# Shaping a minibinder against an Oceanobacillus DnaA N-terminal domain-containing protein

The surface that the binder covers has three parts: an aromatic patch with a polar border, a middle stretch that runs from a cluster of methionines into a short helix, and the hydrophobic side of a long C-terminal helix. It belongs to a DnaA N-terminal domain-containing protein from Oceanobacillus, and the sequence shown may be only one domain of that protein. The binder has 93 residues and meets this surface with two helices.

Target sequence: MDVEQLWSEVLERIQQRIQKASYDTWFKNTKAVEMKDNLLIIETANEFQRDWLENRYKEQVEELLYVLTGERLKASFTIGEKMMMTSSTTEAHSQTKYIDVSDLLKKIENLERRVSELEKK

Starting binder: DEEEEEGEDEEDEMMLILIRILQQMYEQMNRMMAEVEELIEELEEAMDEGEDEEEAEELAEELRELLPMMRKILAQMQRILRFLRRMARARSQ

Co-folded model of the target and the binder:
Amino acid sequence: MDVEQLWSEVLERIQQRIQKASYDTWFKNTKAVEMKDNLLIIETANEFQRDWLENRYKEQVEELLYVLTGERLKASFTIGEKMMMTSSTTEAHSQTKYIDVSDLLKKIENLERRVSELEKK
Amino acid sequence: DEEEEEGEDEEDEMMLILIRILQQMYEQMNRMMAEVEELIEELEEAMDEGEDEEEAEELAEELRELLPMMRKILAQMQRILRFLRRMARARSQ
């Protein structure tokens, strides 16, 4: 079983175990790129995805790797090199205009307020 | 002359890298917002009708970790945007 097939099977099991929104947030767009010395290397799209997988899902992933292979494999999460692919300065500037930080802040504050109201006891 | 052109090429490359990072942060933020919205709805349901206190506790714990992370991402996005806008303004003058 090559690394891509192995990772696909892990992802299938993860999808059965966690909520779709959580899977879409943390596991979608990941891929295994190589296995070296029982270490499976998985690429992620950004540092937040890498860190979250490393801190919250690493043990579960390694558990599934053992179930699927019978070997105690380790997982390592990295950031892919595709972060350097961008068009031009003009296109890049127009891409930042749709990002409204003030709007994002208001949405986050609303989510925080809703959670706080549910947790007040 | 060539020194100025070389300097502009390096600034353009840095700006493109930062914009790429900003896009990734924005996409991640949107996915996390969708996740948080779903978790809040499930928590509301668990508290309104359900008596599954264990599920409600797990949902609340995940929310407590996600929301501060979203604020951290937003703060980094604000820094990058401020820097990019200062660079764009300086270059247009």

Every structure and outcome here comes from computational prediction, and none has been measured in an experiment. All edits are in the binder, and each mutant is made from and compared with the incumbent, the best design so far.

## The target's middle stretch and aromatic patch

Q: Binder Ile19 lies against target Ala92 and Thr96. What does Ile19→Ser do?

A: The edit is predicted to be beneficial, and this mutant becomes the incumbent. Serine meets target His93 instead. Elsewhere, binder Glu62 reaches target Arg56, while binder Gln28 loses its hydrogen bond to the backbone of target Thr25. A small polar residue may sit more easily against this partly polar helix.

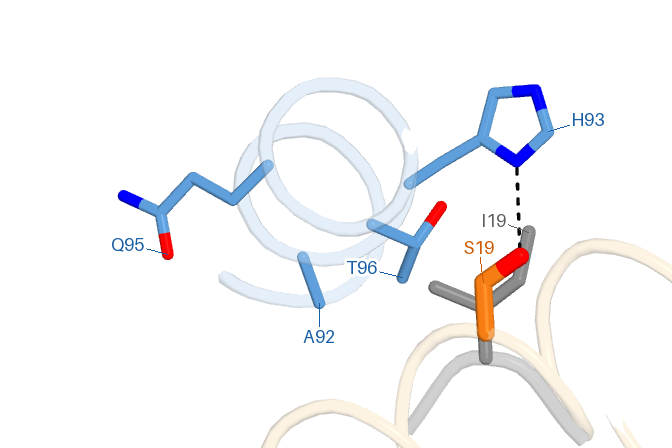
Binder Ile19→Ser, with the old side chain in gray, the new one in orange, and target Ala92, His93, Gln95 and Thr96 in blue. Throughout, dashed lines are the polar contacts of just the one model drawn; the text goes by what most predictions agree on, which may be fewer bonds.

Q: Binder Ser19 touches target His93, and binder Glu42 touches target Gln19. Binder Glu65 meets target Trp52 and forms a salt bridge with Arg56, while binder Leu66 rests against target Trp26 and Trp52. How do Ser19→Gln, Glu42→Asn, Glu65→Leu and Leu66→Tyr fare together?

A: This is a far poorer predicted binder, so the incumbent stays. The mutant cannot be placed reliably on the target, leaving its contacts unknown. Tyrosine may crowd the tryptophans, and leucine cannot form the salt bridge, but no single edit can be blamed.

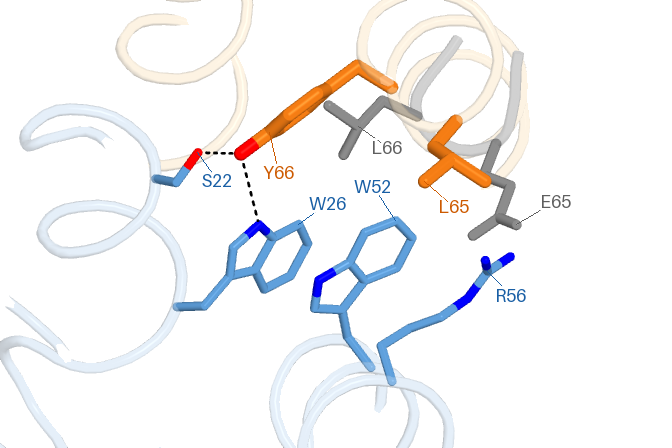
Binder Leu66→Tyr and Glu65→Leu, with target Ser22, Trp26, Trp52 and Arg56.

Q: What follows from Gln23→Ile, where the glutamine touches target Ala92 and hydrogen-bonds to Gln95?

A: The predicted effect is neutral, and the edit is not kept. Isoleucine lies against target Ala92, Gln95, Thr96 and Ile99. Wider nonpolar contact perhaps just offsets the lost hydrogen bond.

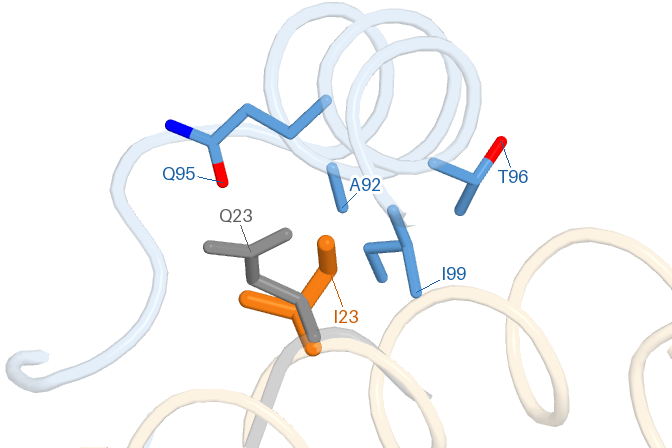
Binder Gln23→Ile beside target Ala92, Gln95, Thr96 and Ile99.

Q: Binder Arg20 hydrogen-bonds to the backbone of target Met84. How does Arg20→His compare?

A: It is predicted to be neutral, so arginine remains. Histidine settles against target Met85 and Thr89, apparently exchanging the hydrogen bond for packing of similar value.

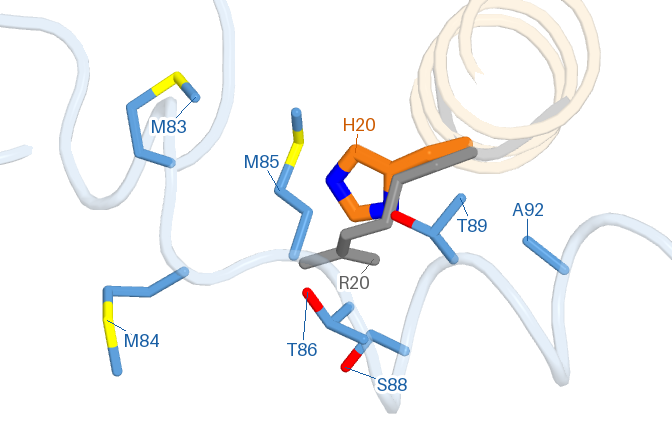
Binder Arg20→His with target Met83, Met84, Met85 and Thr89.

## Target Phe48 and the outlying helices

Q: Binder Met25 rests against target Phe48. What happens with Met25→Tyr?

A: The mutant is a better predicted binder and takes over as incumbent. Tyrosine keeps the contact with target Phe48 and also touches and hydrogen-bonds to Glu47, although binder Gln76 loses touch with target Phe48. Tyrosine probably suits this border because it offers a ring to the aromatic neighbor and a hydroxyl to the acidic one.

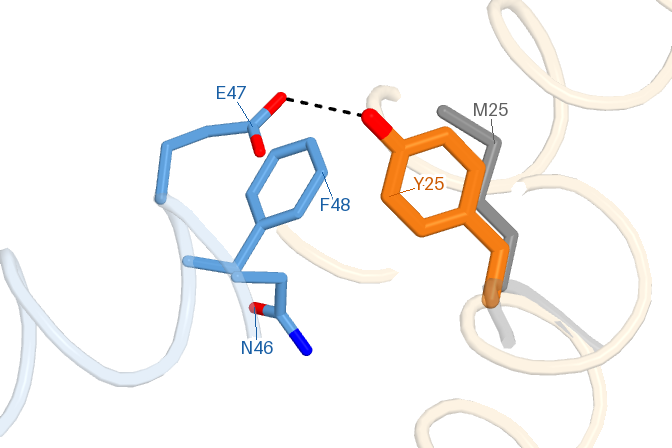
Binder Met25→Tyr next to target Asn46, Glu47 and Phe48.

Q: At the end of the long helix, target Leu118 and Lys121 meet binder Met47. What is the effect of Met47→Gln?

A: The edit is predicted to be neutral and is left behind. Glutamine hydrogen-bonds to the backbone of target Leu118, while binder Glu37 gains contact with target Leu111 and a salt bridge to Arg114. These gains may balance the loss of methionine's packing.

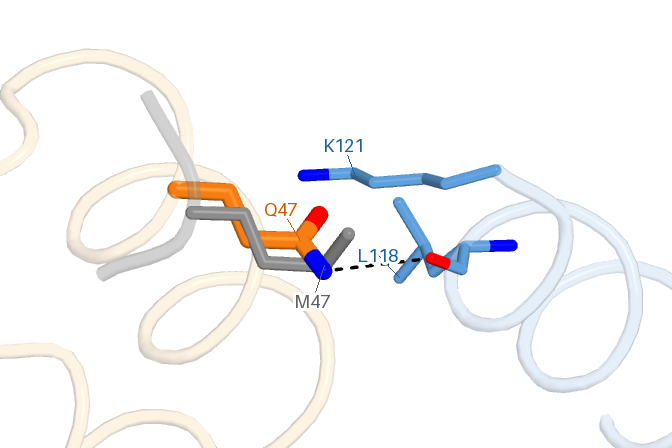
Binder Met47→Gln with target Leu118 and Lys121.

Q: With Tyr25 in the binder, its Gln23 simply leans on target Gln95. How does Gln23→Ile do in this setting?

A: It is again predicted to be neutral, and glutamine stays. Isoleucine touches target Ala92, Gln95 and Thr96. Binder Ile21, Tyr25 and Arg31 also pick up target Met84, Asn46 and Asp24, respectively. Added contacts evidently need not improve a design.

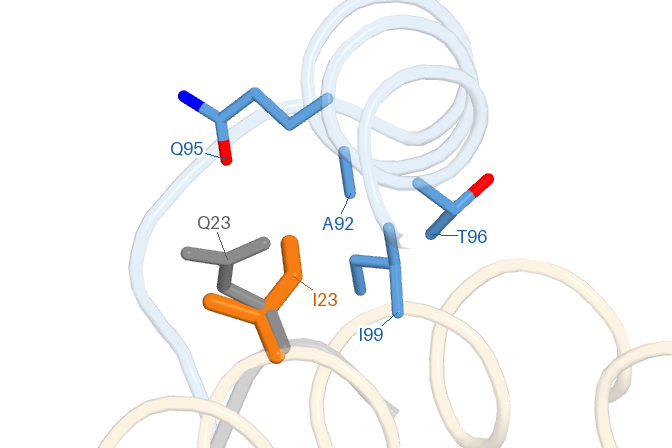
Binder Gln23→Ile among target Ala92, Gln95, Thr96 and Ile99.

Q: Binder Gln28 hydrogen-bonds to target Asn46 and the Thr25 backbone. Binder Met69 touches target Trp26, Phe48 and Trp52, while binder Ile73 and Leu81 meet target Phe48 and Val101, respectively. What comes of Gln28→Arg, Met69→Lys, Ile73→Met and Leu81→Gln?

A: The set is predicted to be strongly deleterious and is discarded. The binder shifts, and its Arg28 forms salt bridges with target Glu47 and Asp51 but lies near the like charge of target Arg50. Binder Lys69 has no lasting contact, Met73 only grazes target Glu47, and binder Gln81 hydrogen-bonds to the backbone of target Ile99. Binder Tyr25 loses target Glu47. Placing a charge against the aromatic patch is a plausible cause, though that edit is not isolated.

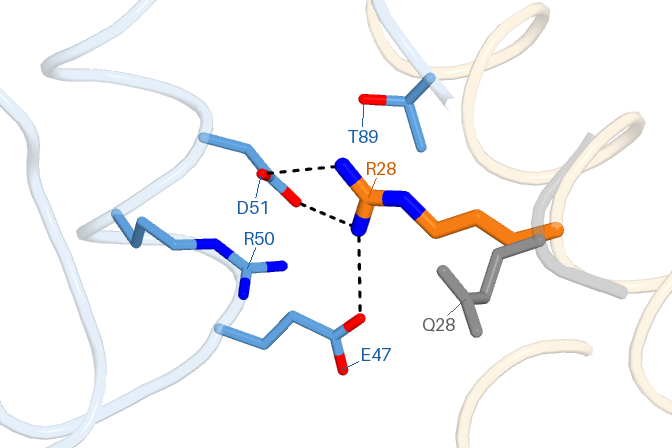
Binder Gln28→Arg, with the old binder laid onto the new pose, near target Glu47, Arg50, Asp51 and Thr89.

Q: Binder Lys72 brushes target Phe48. What does Lys72→Arg bring?

A: The mutant is neither a better nor a poorer predicted binder, and the incumbent holds. Arginine makes the same glancing contact with the same charge, which probably explains the result.

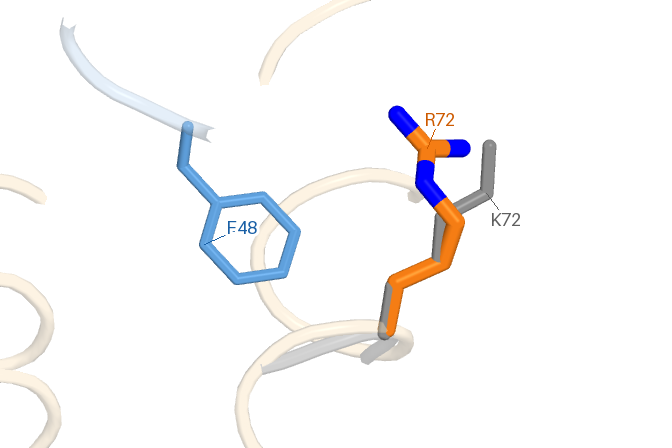
Binder Lys72→Arg near target Phe48.

## Target Trp26 and the long helix

Q: Binder Tyr26 lies against target Ile99 and Leu104, and binder Val36 against target Leu111. Binder Glu37 skims target Leu111 and Arg114, and binder Leu66 meets target Trp26 and Trp52. How do Tyr26→His, Val36→Phe, Glu37→Ser and Leu66→Thr turn out?

A: They give a much poorer predicted binder, and none is kept. Binder His26 and Ser37 retain the old neighbors, and Phe36 adds target Val115. Binder Thr66, however, loses target Trp26 and hardly reaches Trp52. Binder Leu67 and Met70 let go of target Val115 and Ile108, respectively. Threonine may be too short and polar for the tryptophans, and phenylalanine may displace its neighbors, but these effects cannot be separated.

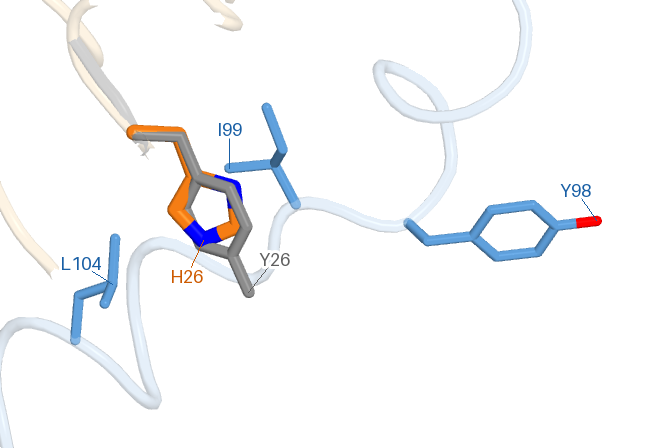
Binder Tyr26→His with target Tyr98, Ile99 and Leu104.

Q: Binder Ser19 now grazes target Ala92, His93 and Thr96. Binder Glu35 touches target Ala21 and hydrogen-bonds to Ser22, Thr25 and Trp26. Binder Glu42 hydrogen-bonds to target Gln19, and binder Ile73 meets target Phe48. What about Ser19→Val, Glu35→Thr, Glu42→Arg and Ile73→Leu?

A: Together they are predicted to be neutral, leaving the incumbent in place. The valine meets target Ala92 and Thr96, and the threonine hydrogen-bonds to target Thr25 and the Ala21 backbone. The arginine touches target Gln19, and the leucine keeps target Phe48. The full hydrogen-bond network of binder Glu35 seems dispensable, although gains and losses could be cancelling.

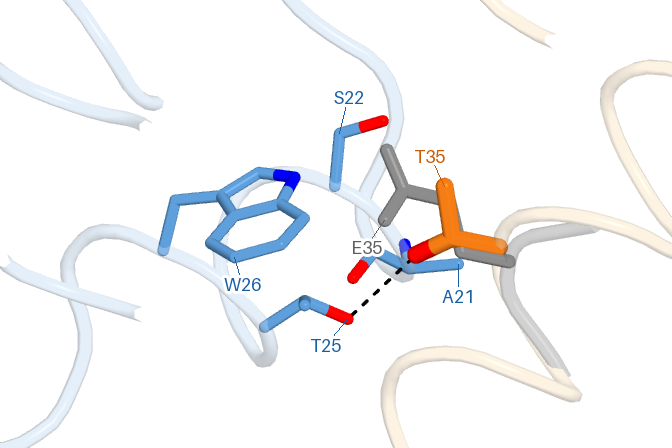
Binder Glu35→Thr beside target Ala21, Ser22, Thr25 and Trp26.

Q: Binder Gln24 touches target Ala45 and Met83, and binder Met32 touches target Trp26. Binder Glu35 has its network with target Ser22, Thr25 and Trp26, while binder Ala60 just reaches target Glu119. What do Gln24→Asn, Met32→Val, Glu35→Val and Ala60→Lys do?

A: The combination is predicted to be beneficial, and all four edits enter the incumbent. Binder Asn24 hydrogen-bonds to target Asn46 and the Ala45 backbone, and touches Met84. Binder Val32 keeps target Trp26, binder Val35 lies against target Ala21 and Thr25, and the lysine only brushes target Glu119. Target Met84 also gains binder Ile21 and Tyr25, and target Met85 gains binder Ile17. Shorter side chains may let the first helix seat more snugly, but the credit belongs to the set.

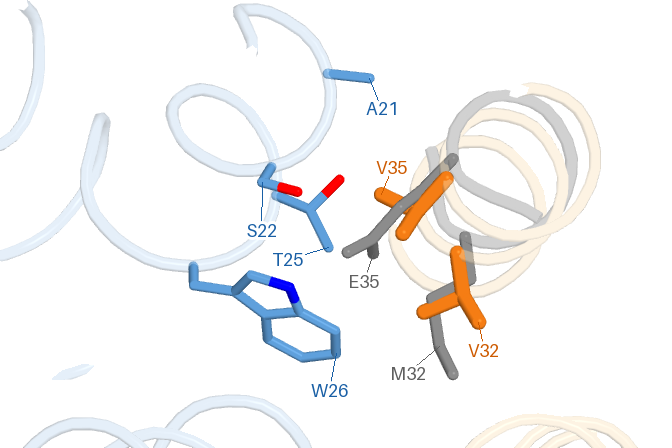
Binder Glu35→Val and Met32→Val, with target Ala21, Ser22, Thr25 and Trp26.

Q: Binder Glu38 and Glu44 touch target Ala21 and Leu118, respectively. Binder Met70 meets target Ile108 and Leu111, and binder Arg71 touches target Ile108 and pairs with the charge of Glu112. How do Glu38→Thr, Glu44→Lys, Met70→Leu and Arg71→Ile compare?

A: The prediction is neutral, so the incumbent is unchanged. The threonine skims target Gln19 and Ala21, the lysine keeps target Leu118, and both aliphatic residues meet target Ile108. The salt bridge to target Glu112 disappears, but one forms between binder Glu37 and target Arg114, possibly in compensation.

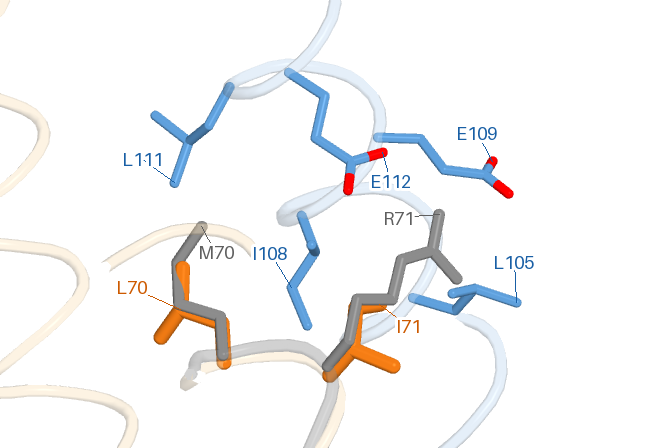
Binder Arg71→Ile and Met70→Leu along target Leu105, Ile108, Glu109, Leu111 and Glu112.

## Target His93, the polar border and the C-terminus

Q: Binder Met15 makes light contact with target His93. What results from Met15→Arg?

A: This edit is predicted to be neutral and is not adopted. Arginine finds no consistent partner, and binder Glu62 loses its salt bridge to target Arg56. The methionine probably contributes little.

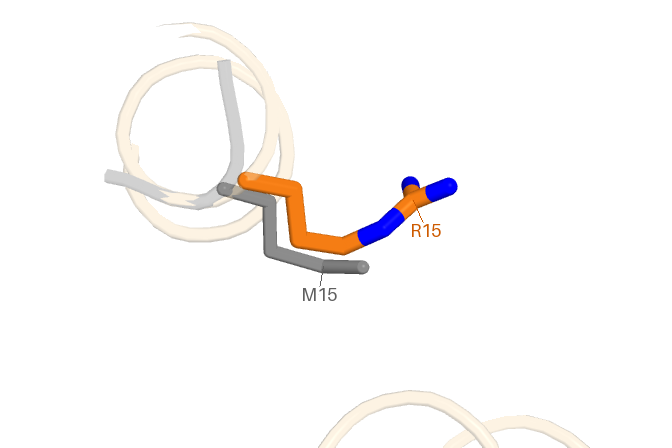
Binder Met15→Arg, with no target residue close enough to draw.

Q: Binder Leu16 sits against target Thr89. How does Leu16→Asp fare?

A: The mutant is a comparable predicted binder, and leucine stays. Aspartate keeps target Thr89 and hydrogen-bonds to His93. These polar neighbors likely make a charge acceptable here.

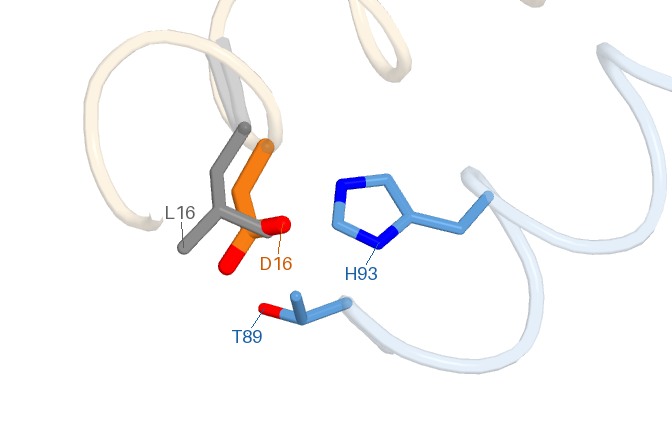
Binder Leu16→Asp beside target Thr89 and His93.

Q: Binder Arg31 touches target Thr25 and hydrogen-bonds to it through the binder's backbone. What does Arg31→Ser do?

A: Its predicted effect is neutral, and it is not carried forward. Serine preserves both interactions, presumably because neither needs the far end of a long side chain.

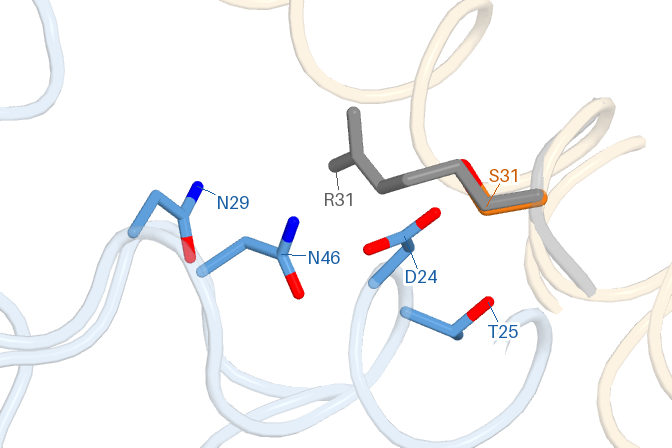
Binder Arg31→Ser with target Asp24, Thr25, Asn29 and Asn46.

Q: Binder Glu54 has no regular partner on the target. What follows from Glu54→Ala?

A: The incumbent stands, as the edit is predicted to be neutral. Alanine is likewise out of contact. The salt bridge from binder Glu62 to target Arg56 again drops out, suggesting that it matters little.

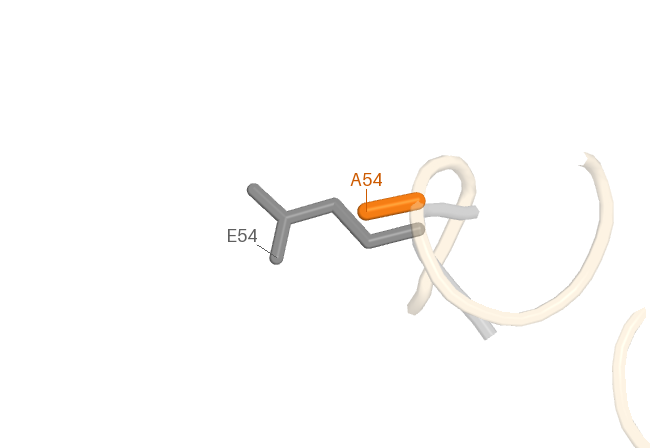
Binder Glu54→Ala, with no target residue near enough to be shown.

Q: Binder Ile21 touches target Met84, and binder Tyr25 meets target Phe48 and Met84 while hydrogen-bonding to Glu47. Binder Arg31 lies against target Thr25, and binder Lys72 brushes target Phe48. What happens with Ile21→Lys, Tyr25→Phe, Arg31→Tyr and Lys72→Tyr?

A: These edits are predicted to be highly deleterious and are dropped. Binder Lys21 and Tyr72 make no stable contact, while Phe25 and Tyr31 only graze target Glu47 and Thr25, respectively. Binder Asn24 loses its bond to the target Ala45 backbone, and binder Ile17 and Arg20 leave target Met85. Removing the hydroxyl and placing a charge by the methionines may both loosen the first helix, though neither is tested alone.

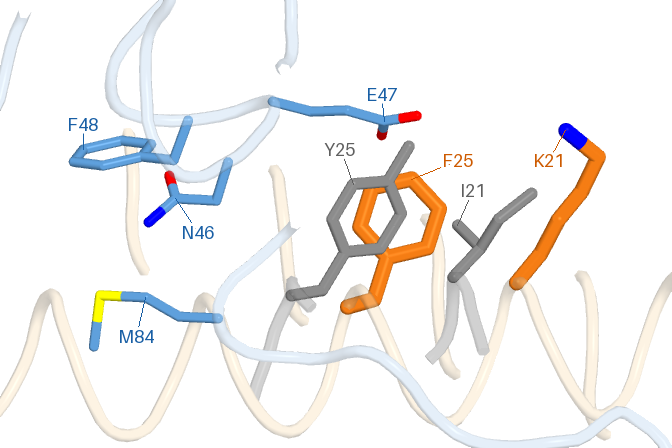
Binder Tyr25→Phe and Ile21→Lys, with target Asn46, Glu47, Phe48 and Met84.

Q: Binder Met47 still rests against target Leu118 and Lys121. How does Met47→Gln do in the present incumbent?

A: Once more it is predicted to be neutral, and methionine remains. Glutamine hydrogen-bonds to the backbone of target Leu118 and touches Lys121, and binder Glu37 again engages target Leu111 and Arg114. This helix end seems to accept either side chain.

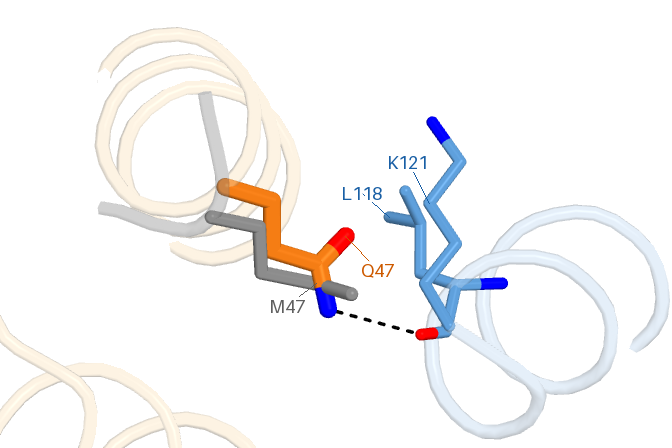
Binder Met47→Gln next to target Leu118 and Lys121.

## The whole interface

The best design overall carries Ile19→Ser, Gln24→Asn, Met25→Tyr, Met32→Val, Glu35→Val and Ala60→Lys. It is a far better predicted binder than the starting design, and its interface is modelled with confidence.

Final binder: DEEEEEGEDEEDEMMLILSRILQNYYEQMNRVMAVVEELIEELEEAMDEGEDEEEAEELKEELRELLPMMRKILAQMQRILRFLRRMARARSQ

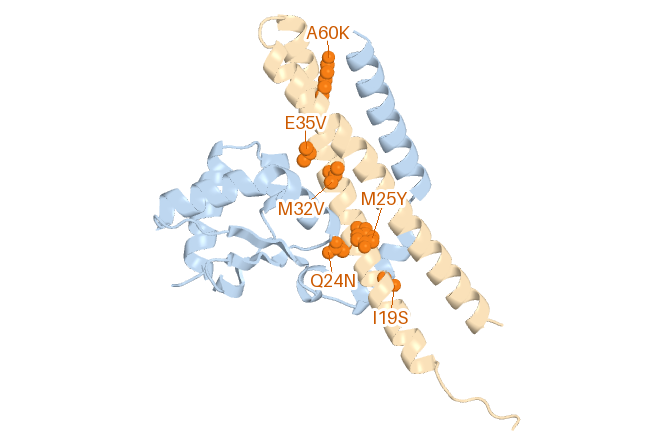
The final complex, with the target in pale blue, the binder in pale orange, and side chains that differ from the start as orange spheres.

The predictions favor nonpolar side chains at binder positions 32, 66, 69 and 73, covering target Trp26, Phe48 and Trp52. Along the target's long helix, the best design keeps a hydrophobic face that includes binder Met29, Met33, Val36, Ile40, Leu43, Leu67, Met70 and Leu74.

At the polar border, they favor tyrosine at binder position 25, where it reaches both target Glu47 and Phe48. Against the middle helix, serine is preferred to isoleucine at binder position 19. Compact binder residues Asn24, Val32 and Val35 are favored as a group with Lys60. Binder positions 15, 16, 20, 23, 31, 47, 54 and 72 each tolerate the single edit tried, without predicted gain.

The predictions argue against lysine at binder positions 21 and 69, against tyrosine or threonine in place of binder Leu66, and against removing the hydroxyl of binder Tyr25. Each warning is inferred from a mutant with several edits, but together they suggest keeping the aromatic patch covered with well-fitting nonpolar side chains and preserving the hydrogen bonds to target Ala45, Asn46 and Glu47 beside it.